# Mutating a minibinder against a nuclear transport factor 2 family protein

The target is a nuclear transport factor 2 family protein from Pseudonocardiaceae, or possibly one domain of it.

Target sequence: MAKKRSRRSLWLFLGGFLLVVGGYWYLSDDSDPGTGQGGPTYSPVYWSNPKDAVLAVYQFTAHGDAGKACALFSPEGRTAFARNSGGGDCQQAVQRLHGQVTNRTSYASPGFPEGAVTIQGDRADVRSCQMRVEGGQRLGAFVLSRLPNGTWAISGHEAEPADCRTG

Starting binder sequence: SEQMEKFWVNLFRKLGKRHPDYAKDFYLLADMIENPDVSNEEIEEKFLSLMYYLAQNKPQVFMLVHMQMYDEYYDFMQEMANQ

Backbone model:
């Protein structure tokens, strides 16, 4: 079988999709009525699994979007994260951590090997020392709580050694 | 090109590993690209169907998926431009 199929139109379609959606996102960032998030009141960010919440923190930190990163925490979690990340408020902590990012794409795509996420009942822990983090600083251990609707929210934070030494 | 096919196949497989609830869909996209009997239109339709579903029903997952695809595509295109 010597059947070959040109994929050129497919690559243009996929690349075009990313650029159009990305361009819309940049142009609408300050007042983005199309996201379905946000409004005059807090719209809680609910996650179907704890890993996705933490992934979002890394992604927003990698992009320097401190407002969106900090919106992912409960007030108590936000305060704990800021305290454990060099002090100041959460947005200042995220901007400082963003400034330490040396590879945006790698930092925005951390790995979650077995043991990085532990779930016991209504509590989940995601520990950066058990994650694969490249291109920036590990963000510490996140505590998540299961809400009555069965989704997860970041409710706390615990410091970890920067070098993740066990000894 | 071969580089472009490898990029998209690998990206969809990464997305499937990252998002287990949608792994079947992402792996299917990767397999469809590698199968010369599958038309570009079939792949485009599957991709749009998945993206539309995520944007409407799981917008937070859509955001995570799009941001990863955008970042990896941007880096890939920069690498190709620098060759």
């Amino acid at each position: 079988m010597a059947k070959k199929r040109s994929r050129r139109s497919l690559w243009l379609f996929l690349g075009g999709f990313l650029l159009v959606v990305g361009g819309y996102w940049y142009l609408s960032d300050d007042s983005d009525p199309g996201t379905g998030q946000g409004g005059p009141t807090y719209s809680p960010v609910y996650w179907s699994n704890p890993k996705d919440a933490v992934l979002a923190v890394y992604q927003f930190t990698a992009h320097g979007d401190a407002g969106k990163a900090c919106a992912l925490f409960s007030p108590e979690g936000r305060t704990a994260f800021a305290r454990n990340s060099g002090g100041g408020d959460c947005q200042q902590a995220v901007q400082r951590l963003h400034g330490q990012v040396t590879n945006r794409t790698s930092y925005a795509s951390p790995g979650f090997p077995e043991g990085a996420v532990t779930i016991q009942g209504d509590r989940a822990d995601v520990r950066s020392c058990q994650m694969r983090v490249e291109g920036g600083q590990r963000l510490g251990a996140f505590v998540l709580s299961r809400l009555p609707n069965g989704t997860w929210a970041i409710s706390g934070h615990e410091a970890e050694p920067a070098d993740c030494r066990t000894g | 090109s071969e580089q472009m096919e490898k990029f998209w196949v690998n990206l969809f497989r990464k997305l499937g590993k990252r998002h287990p609830d949608y792994a079947k869909d992402f792996y299917l996209l990767a397999d469809m690209i590698e199968n010369p009997d599958v038309s570009n239109e079939e792949i485009e339709e599957k991709f749009l169907s998945l993206m539309y579903y995520l944007a409407q029903n799981k917008p937070q997952v859509f955001m995570l998926v799009h941001m990863q695809m955008y970042d990896e595509y941007y880096d890939f295109m920069q690498e190709m431009a620098n060759q």

Every structure and binding effect described here is computed, not measured.

## Leu64→Asp/His66→Tyr

Both residues lie in the binder's fourth helix. Leu64 rests against the target's Trp47, Asp52, Leu55 and Ala56, while His66 touches target Leu18 and Val21 and hydrogen-bonds to the Leu18 backbone.

It would seem that Leu64→Asp/His66→Tyr leaves predicted affinity far lower. Tyr66 keeps the histidine's contacts and adds target Gly22, but Asp64 trades the leucine's partners for Gln59, and the binder shifts. A charge probably suits this largely nonpolar patch poorly, though the mutations cannot be judged separately. The starting sequence remains the working design.

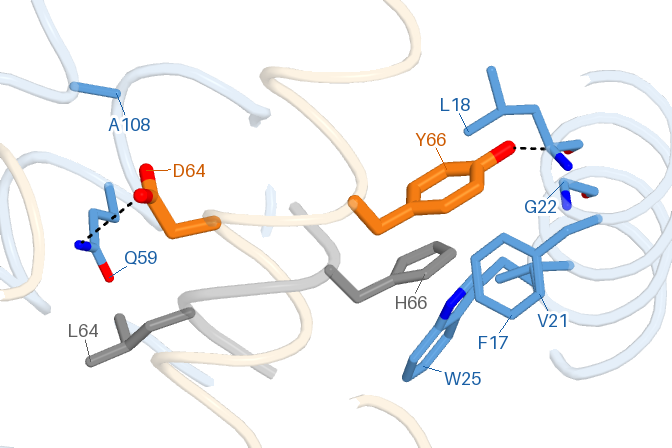
Leu64→Asp/His66→Tyr near target Leu18, Val21, Gly22 and Gln59, with old side chains in gray, new ones in orange and target residues in blue. Dashes in these pictures mark polar contacts in a single prediction; the discussion ignores those that don't recur across predictions.

## Leu64→Phe

Here Leu64→Phe is examined alone, putting an aromatic ring where leucine meets target Trp47, Asp52, Leu55 and Ala56.

Predicted binding is greatly diminished, and leucine stays. Phe64 retains all those neighbors and adds target Gln59, so the contacts do not explain the loss. Perhaps a flat, rigid ring fits less comfortably than a branched side chain.

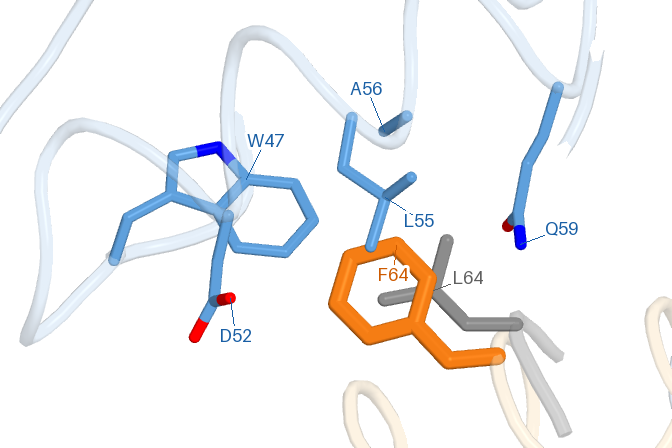
Leu64→Phe among target Trp47, Asp52, Leu55, Ala56 and Gln59.

## Met69→Tyr

Binder Met69, also in the fourth helix, lies against target Leu18.

The Met69→Tyr mutant is classed by prediction as strongly affinity-reducing and is set aside. Tyr69 cannot be placed reliably, so its contacts are unknown. Methionine's slender, flexible chain may fit where a ring cannot.

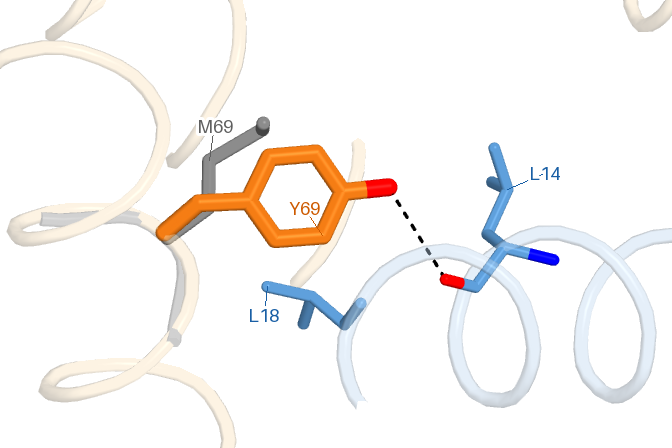
Met69→Tyr beside target Leu14 and Leu18.

## Asn40→Asp/Ser49→Glu

These mutations add negative charge to the binder's third helix. Asn40 hydrogen-bonds to target Arg7, Ser9 and the Ser6 backbone, and touches Leu10. Ser49 has no lasting target contact.

With Asn40→Asp/Ser49→Glu in place, the binder is predicted to underperform the working design, and neither mutation is kept. Asp40 gains a salt bridge to target Arg7 and a hydrogen bond to the Leu10 backbone, but loses the asparagine's hydrogen bonds. Glu49 finds no steady partner. An amide both donates and accepts hydrogen bonds, whereas a carboxylate only accepts, which may matter here, although Glu49 could share the blame.

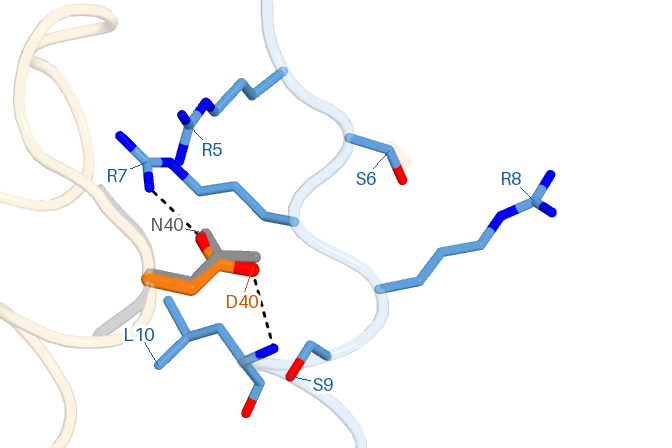
Asn40→Asp beside target Ser6, Arg7, Ser9 and Leu10.

## Tyr73→His/Tyr74→Asp

Further along the binder's fourth helix, Tyr73 lies against target Gly15 and Leu18, while Tyr74 only grazes target Arg104.

The thing to know about Tyr73→His/Tyr74→Asp is that it strengthens the modelled interaction. His73 keeps the contact with Leu18, and Asp74 forms a salt bridge with Arg104. Elsewhere, binder Met63 reaches target Trp25 and binder Tyr70 reaches target Leu18. Turning a marginal contact into a charge pair is a plausible explanation, but neither mutation is tested alone. Both enter the working design.

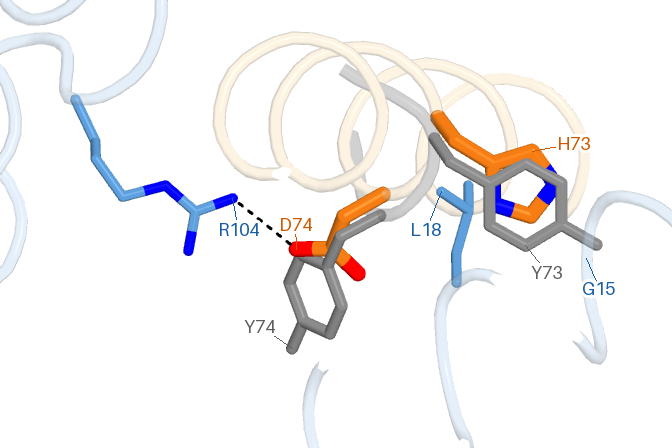
Tyr73→His/Tyr74→Asp with target Gly15, Leu18 and Arg104.

## Asp75→Tyr

The next residue of that binder helix, Asp75, hydrogen-bonds to target Thr105.

What Asp75→Tyr does to predicted binding is weaken it sharply, so aspartate stays. Tyr75 loses the hydrogen bond and merely brushes Thr105. A short, acidic side chain probably suits this polar spot, next to the target's positive Arg104, better than a bulky ring.

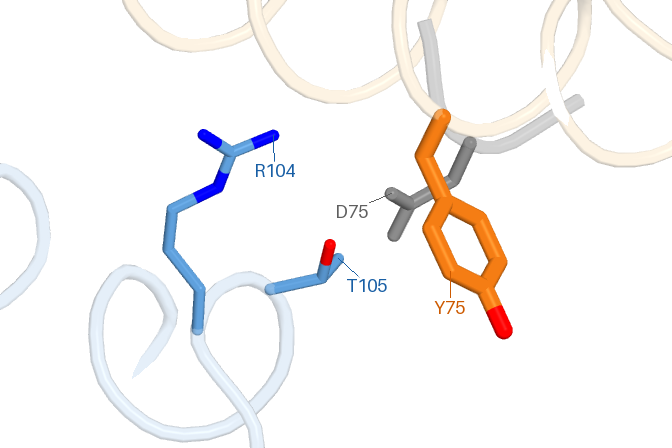
Asp75→Tyr near target Arg104 and Thr105.

## Phe62→Glu/Tyr70→Phe

In the binder's fourth helix, Phe62 nestles against target Phe17, Val21 and Trp25, and Tyr70 touches target Leu18.

It would seem that Phe62→Glu/Tyr70→Phe leaves computed affinity much lower, and the pair is dropped. Glu62 holds no stable contact, Phe70 meets target His63 instead of Leu18, and binder Arg18 loses its hydrogen bonds to the target. Replacing a ring with a charge on a greasy surface is the likelier cause, although losing the Tyr70 hydroxyl may contribute.

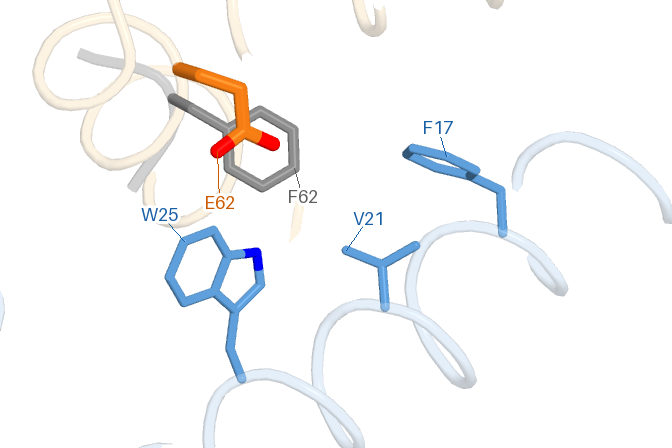
Phe62→Glu facing target Phe17, Val21 and Trp25.

## Gln68→Leu

Here Gln68→Leu is examined, at a position in the binder's fourth helix that just skims target Gln59 and Ser109.

Binding is predicted to be greatly diminished, so glutamine is retained. Leu68 skims the same residues, leaving the size of the loss unexplained. Both neighbors are polar and may offer a leucine little nonpolar surface to cover.

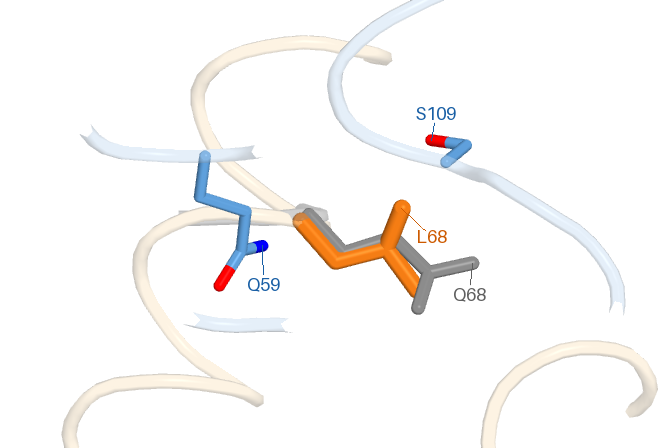
Gln68→Leu near target Gln59 and Ser109.

## Leu64→Ser

In the working design, binder Leu64 still sits against target Trp47, Asp52, Leu55 and Ala56, and its backbone hydrogen-bonds to Gln59.

Prediction places the Leu64→Ser mutant in the strongly affinity-reducing class, and it is discarded. Ser64 adds a side-chain hydrogen bond to Gln59 but gives up the leucine's packing. Since the larger phenylalanine also fares badly, the site appears to need both nonpolar surface and a particular shape.

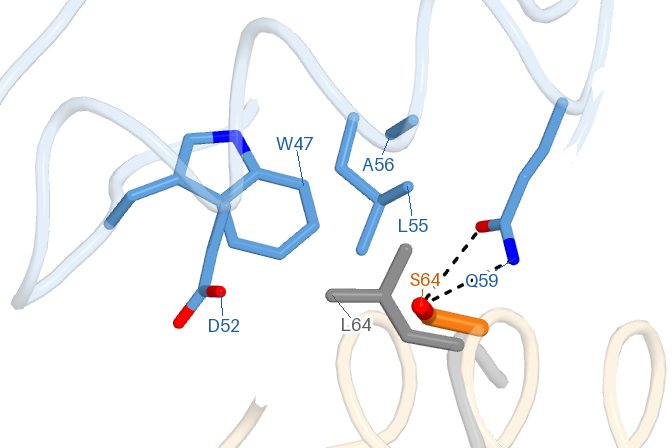
Leu64→Ser among target Trp47, Asp52, Leu55, Ala56 and Gln59.

## Val38→His

Val38, in the loop before the binder's third helix, hydrogen-bonds through its backbone to target Arg5 and Arg7.

With Val38→His in place, the binder roughly matches the working design in predicted affinity, and valine is kept. His38 makes the same bonds. Every residue has the same main-chain carbonyl, which probably explains why this swap matters so little.

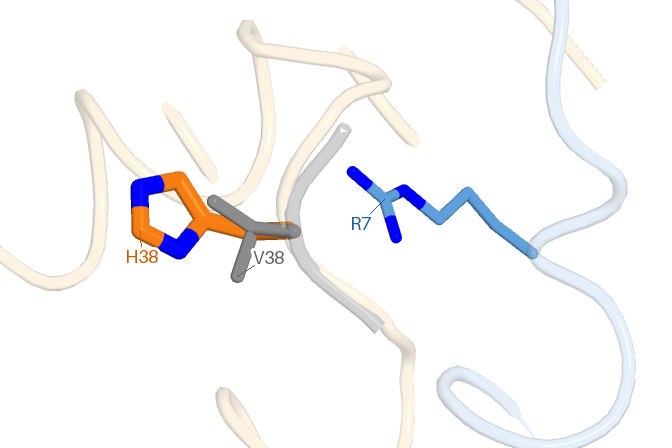
Val38→His beside target Arg7.

## Met69→Trp

This design puts the largest aromatic side chain where binder Met69 touches target Leu18.

The thing to know about Met69→Trp is that it severely weakens the predicted interaction, so methionine stays. As with tyrosine, the new residue's placement is too uncertain to interpret. Together, these results suggest little tolerance for bulky rings here.

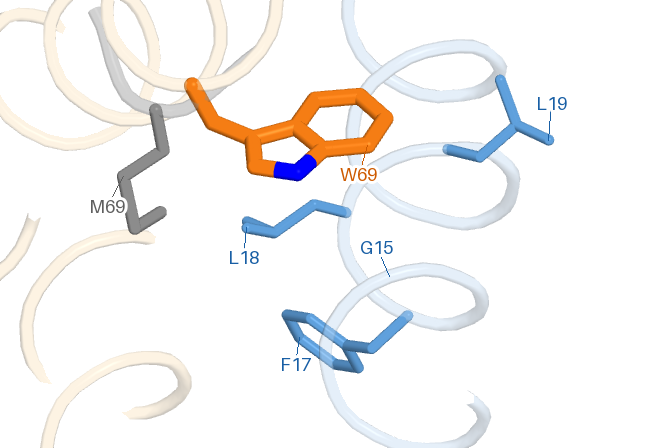
Met69→Trp near target Gly15, Phe17, Leu18 and Leu19.

## Trp8→Met/Leu64→Tyr

Trp8, in the binder's first helix, covers target Trp11, Leu14 and Leu18. Binder Leu64 occupies its usual patch at target Trp47, Asp52, Leu55 and Ala56.

What Trp8→Met/Leu64→Tyr does to modelled binding is weaken it greatly, and neither mutation is adopted. Met8 keeps Trp11 and Leu14 but exchanges Leu18 for Leu10. Tyr64 touches much the same patch and hydrogen-bonds to the Asp52 backbone. Given the phenylalanine result, a ring at position 64 could account for the loss, so the effect of Met8 remains unresolved.

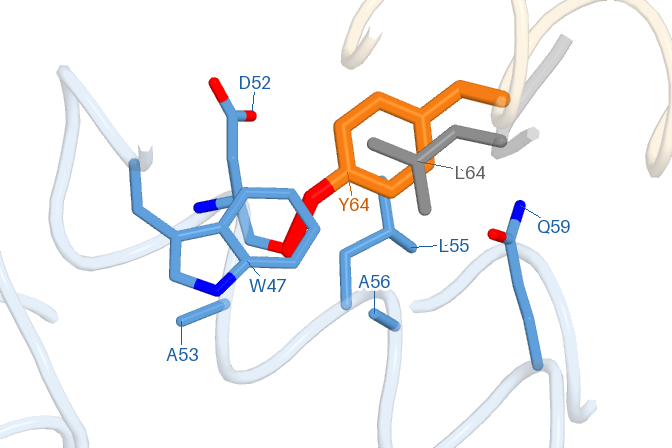
Leu64→Tyr among target Trp47, Asp52, Leu55, Ala56 and Gln59.

## Asp21→Glu

Binder Asp21 lies in the loop after the first helix and makes no persistent contact with the target.

It would seem that Asp21→Glu leaves predicted affinity higher, and it joins the working design. Glu21 has no persistent contact either, so the interface offers no direct explanation. The longer side chain keeps the same charge and might subtly change how the loop sits.

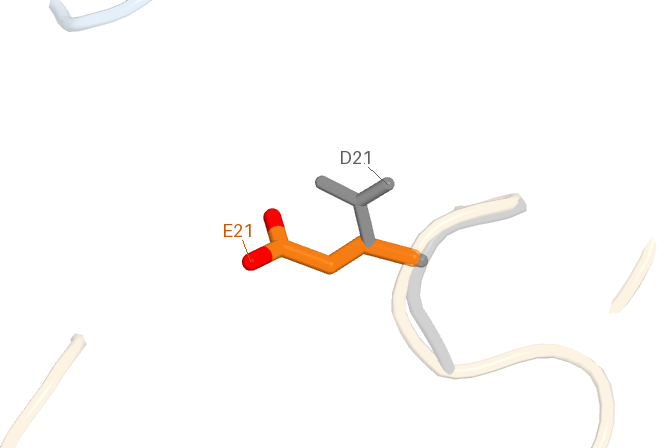
Asp21→Glu, with no target residue close enough to be drawn.

## Arg18→Gln

Here Arg18→Gln is examined, in the binder's first helix. Arg18 hydrogen-bonds through its own backbone to target Lys51, and through its side chain to the backbone of target Pro110.

Predicted binding is enhanced, and Gln18 is carried forward. It preserves both bonds and settles against target Leu55 and Phe112. Binder Glu21 now hydrogen-bonds to target Asn49, albeit close to the like-charged Asp52, and binder Gln68 closes in on target Ser109. A neutral amide probably suits this site because it still donates a hydrogen bond without bringing positive charge near Lys51.

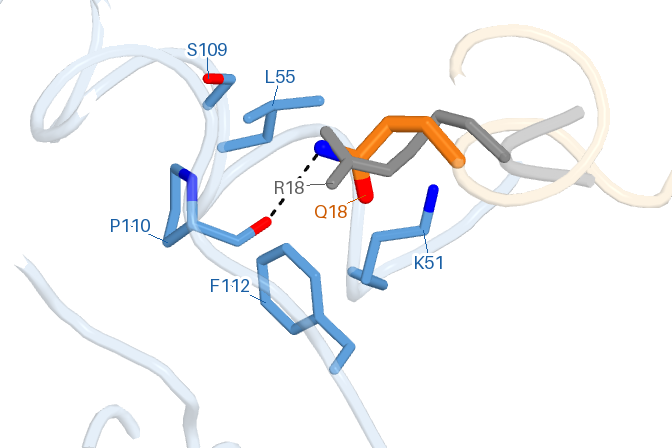
Arg18→Gln with target Lys51, Leu55, Ser109, Pro110 and Phe112.

## Glu21→Lys

This mutation reverses the charge of binder Glu21, the loop residue now bonded to target Asn49 and lying near Asp52.

The Glu21→Lys mutant is classed as affinity-reducing in the prediction, so glutamate stays. Lysine might be expected to pair with Asp52, but it finds no regular partner. Binder Gln18 also loses target Phe112, and binder Gln68 loses target Ser109. Since aspartate is also less favored, glutamate's combination of length and charge may be what counts.

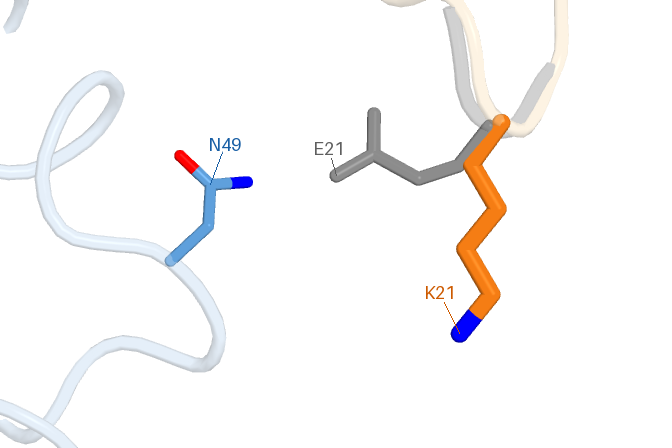
Glu21→Lys near target Asn49.

## Asn40→Gln/Asp71→Asn

In the binder's third helix, Asn40 hydrogen-bonds to target Ser6, Arg7 and Ser9. In the fourth, Asp71 hydrogen-bonds to target His63, touches Thr105 and forms a salt bridge with Arg104.

With Asn40→Gln/Asp71→Asn in place, the binder is expected to bind less well than the working design, which stands unchanged. Gln40 touches Ser9 and Leu10 but exchanges the original hydrogen bonds for one to the Leu10 backbone, much as aspartate does. Asn71 keeps His63 but loses the salt bridge and Thr105. Either loss could be responsible.

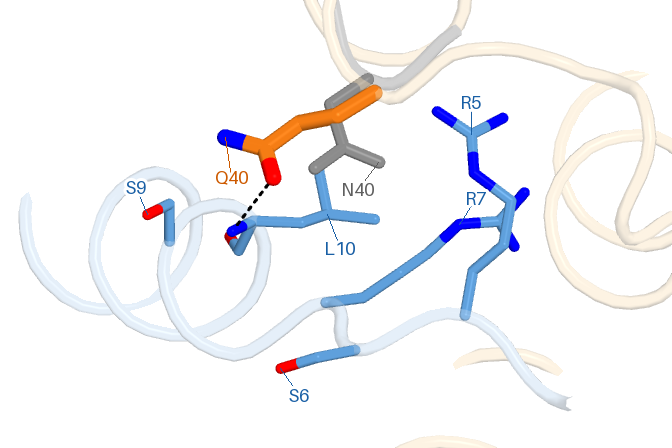
Asn40→Gln beside target Ser6, Arg7, Ser9 and Leu10.

## The final design and what the target favors

The best design overall carries Arg18→Gln/Asp21→Glu/Tyr73→His/Tyr74→Asp. It is predicted to bind far better than the starting binder, with a confidently modelled interface.

Final binder sequence: SEQMEKFWVNLFRKLGKQHPEYAKDFYLLADMIENPDVSNEEIEEKFLSLMYYLAQNKPQVFMLVHMQMYDEHDDFMQEMANQ

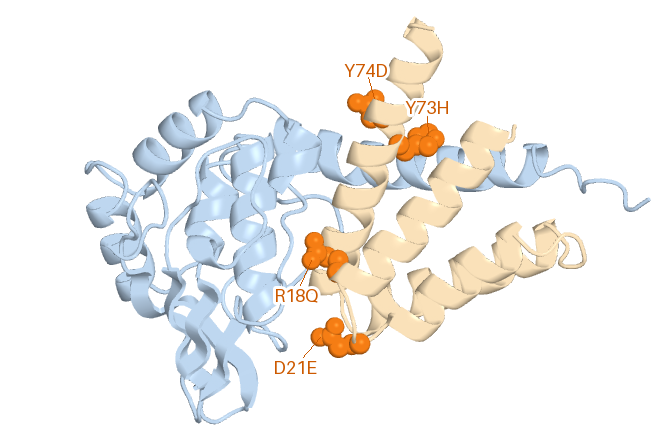
The final complex, with the target in pale blue, the binder in pale orange and side chains that differ from the start as orange spheres.

The predictions favor a nonpolar surface against the target helix bearing Trp11, Phe13, Leu14, Phe17, Leu18 and Val21. Binder Trp8, Phe47, Leu48, Phe62 and Met69 supply much of it, although only Met69 is tested alone. Binder position 64 favors leucine against target Trp47, Leu55 and Ala56, with every replacement faring far worse.

Around target Arg104 and Thr105, the predictions favor short acidic side chains at binder positions 71, 74 and 75. The evidence is most direct for Asp75, since Asp71 is tested only in a pair and Asp74 arrives with His73. Elsewhere on the binder, they favor neutral glutamine at 18, glutamate at 21, glutamine at 68 and, tentatively, asparagine at 40. Position 38 binds through its backbone and accepts valine or histidine.

The predictions disfavor aromatic rings at binder positions 64, 69 and 75, leucine at 68, and positive charge at 18 or 21. They also argue against giving up nonpolar contact for a small polar side chain at 64, and probably for a charged one at 62 or 64.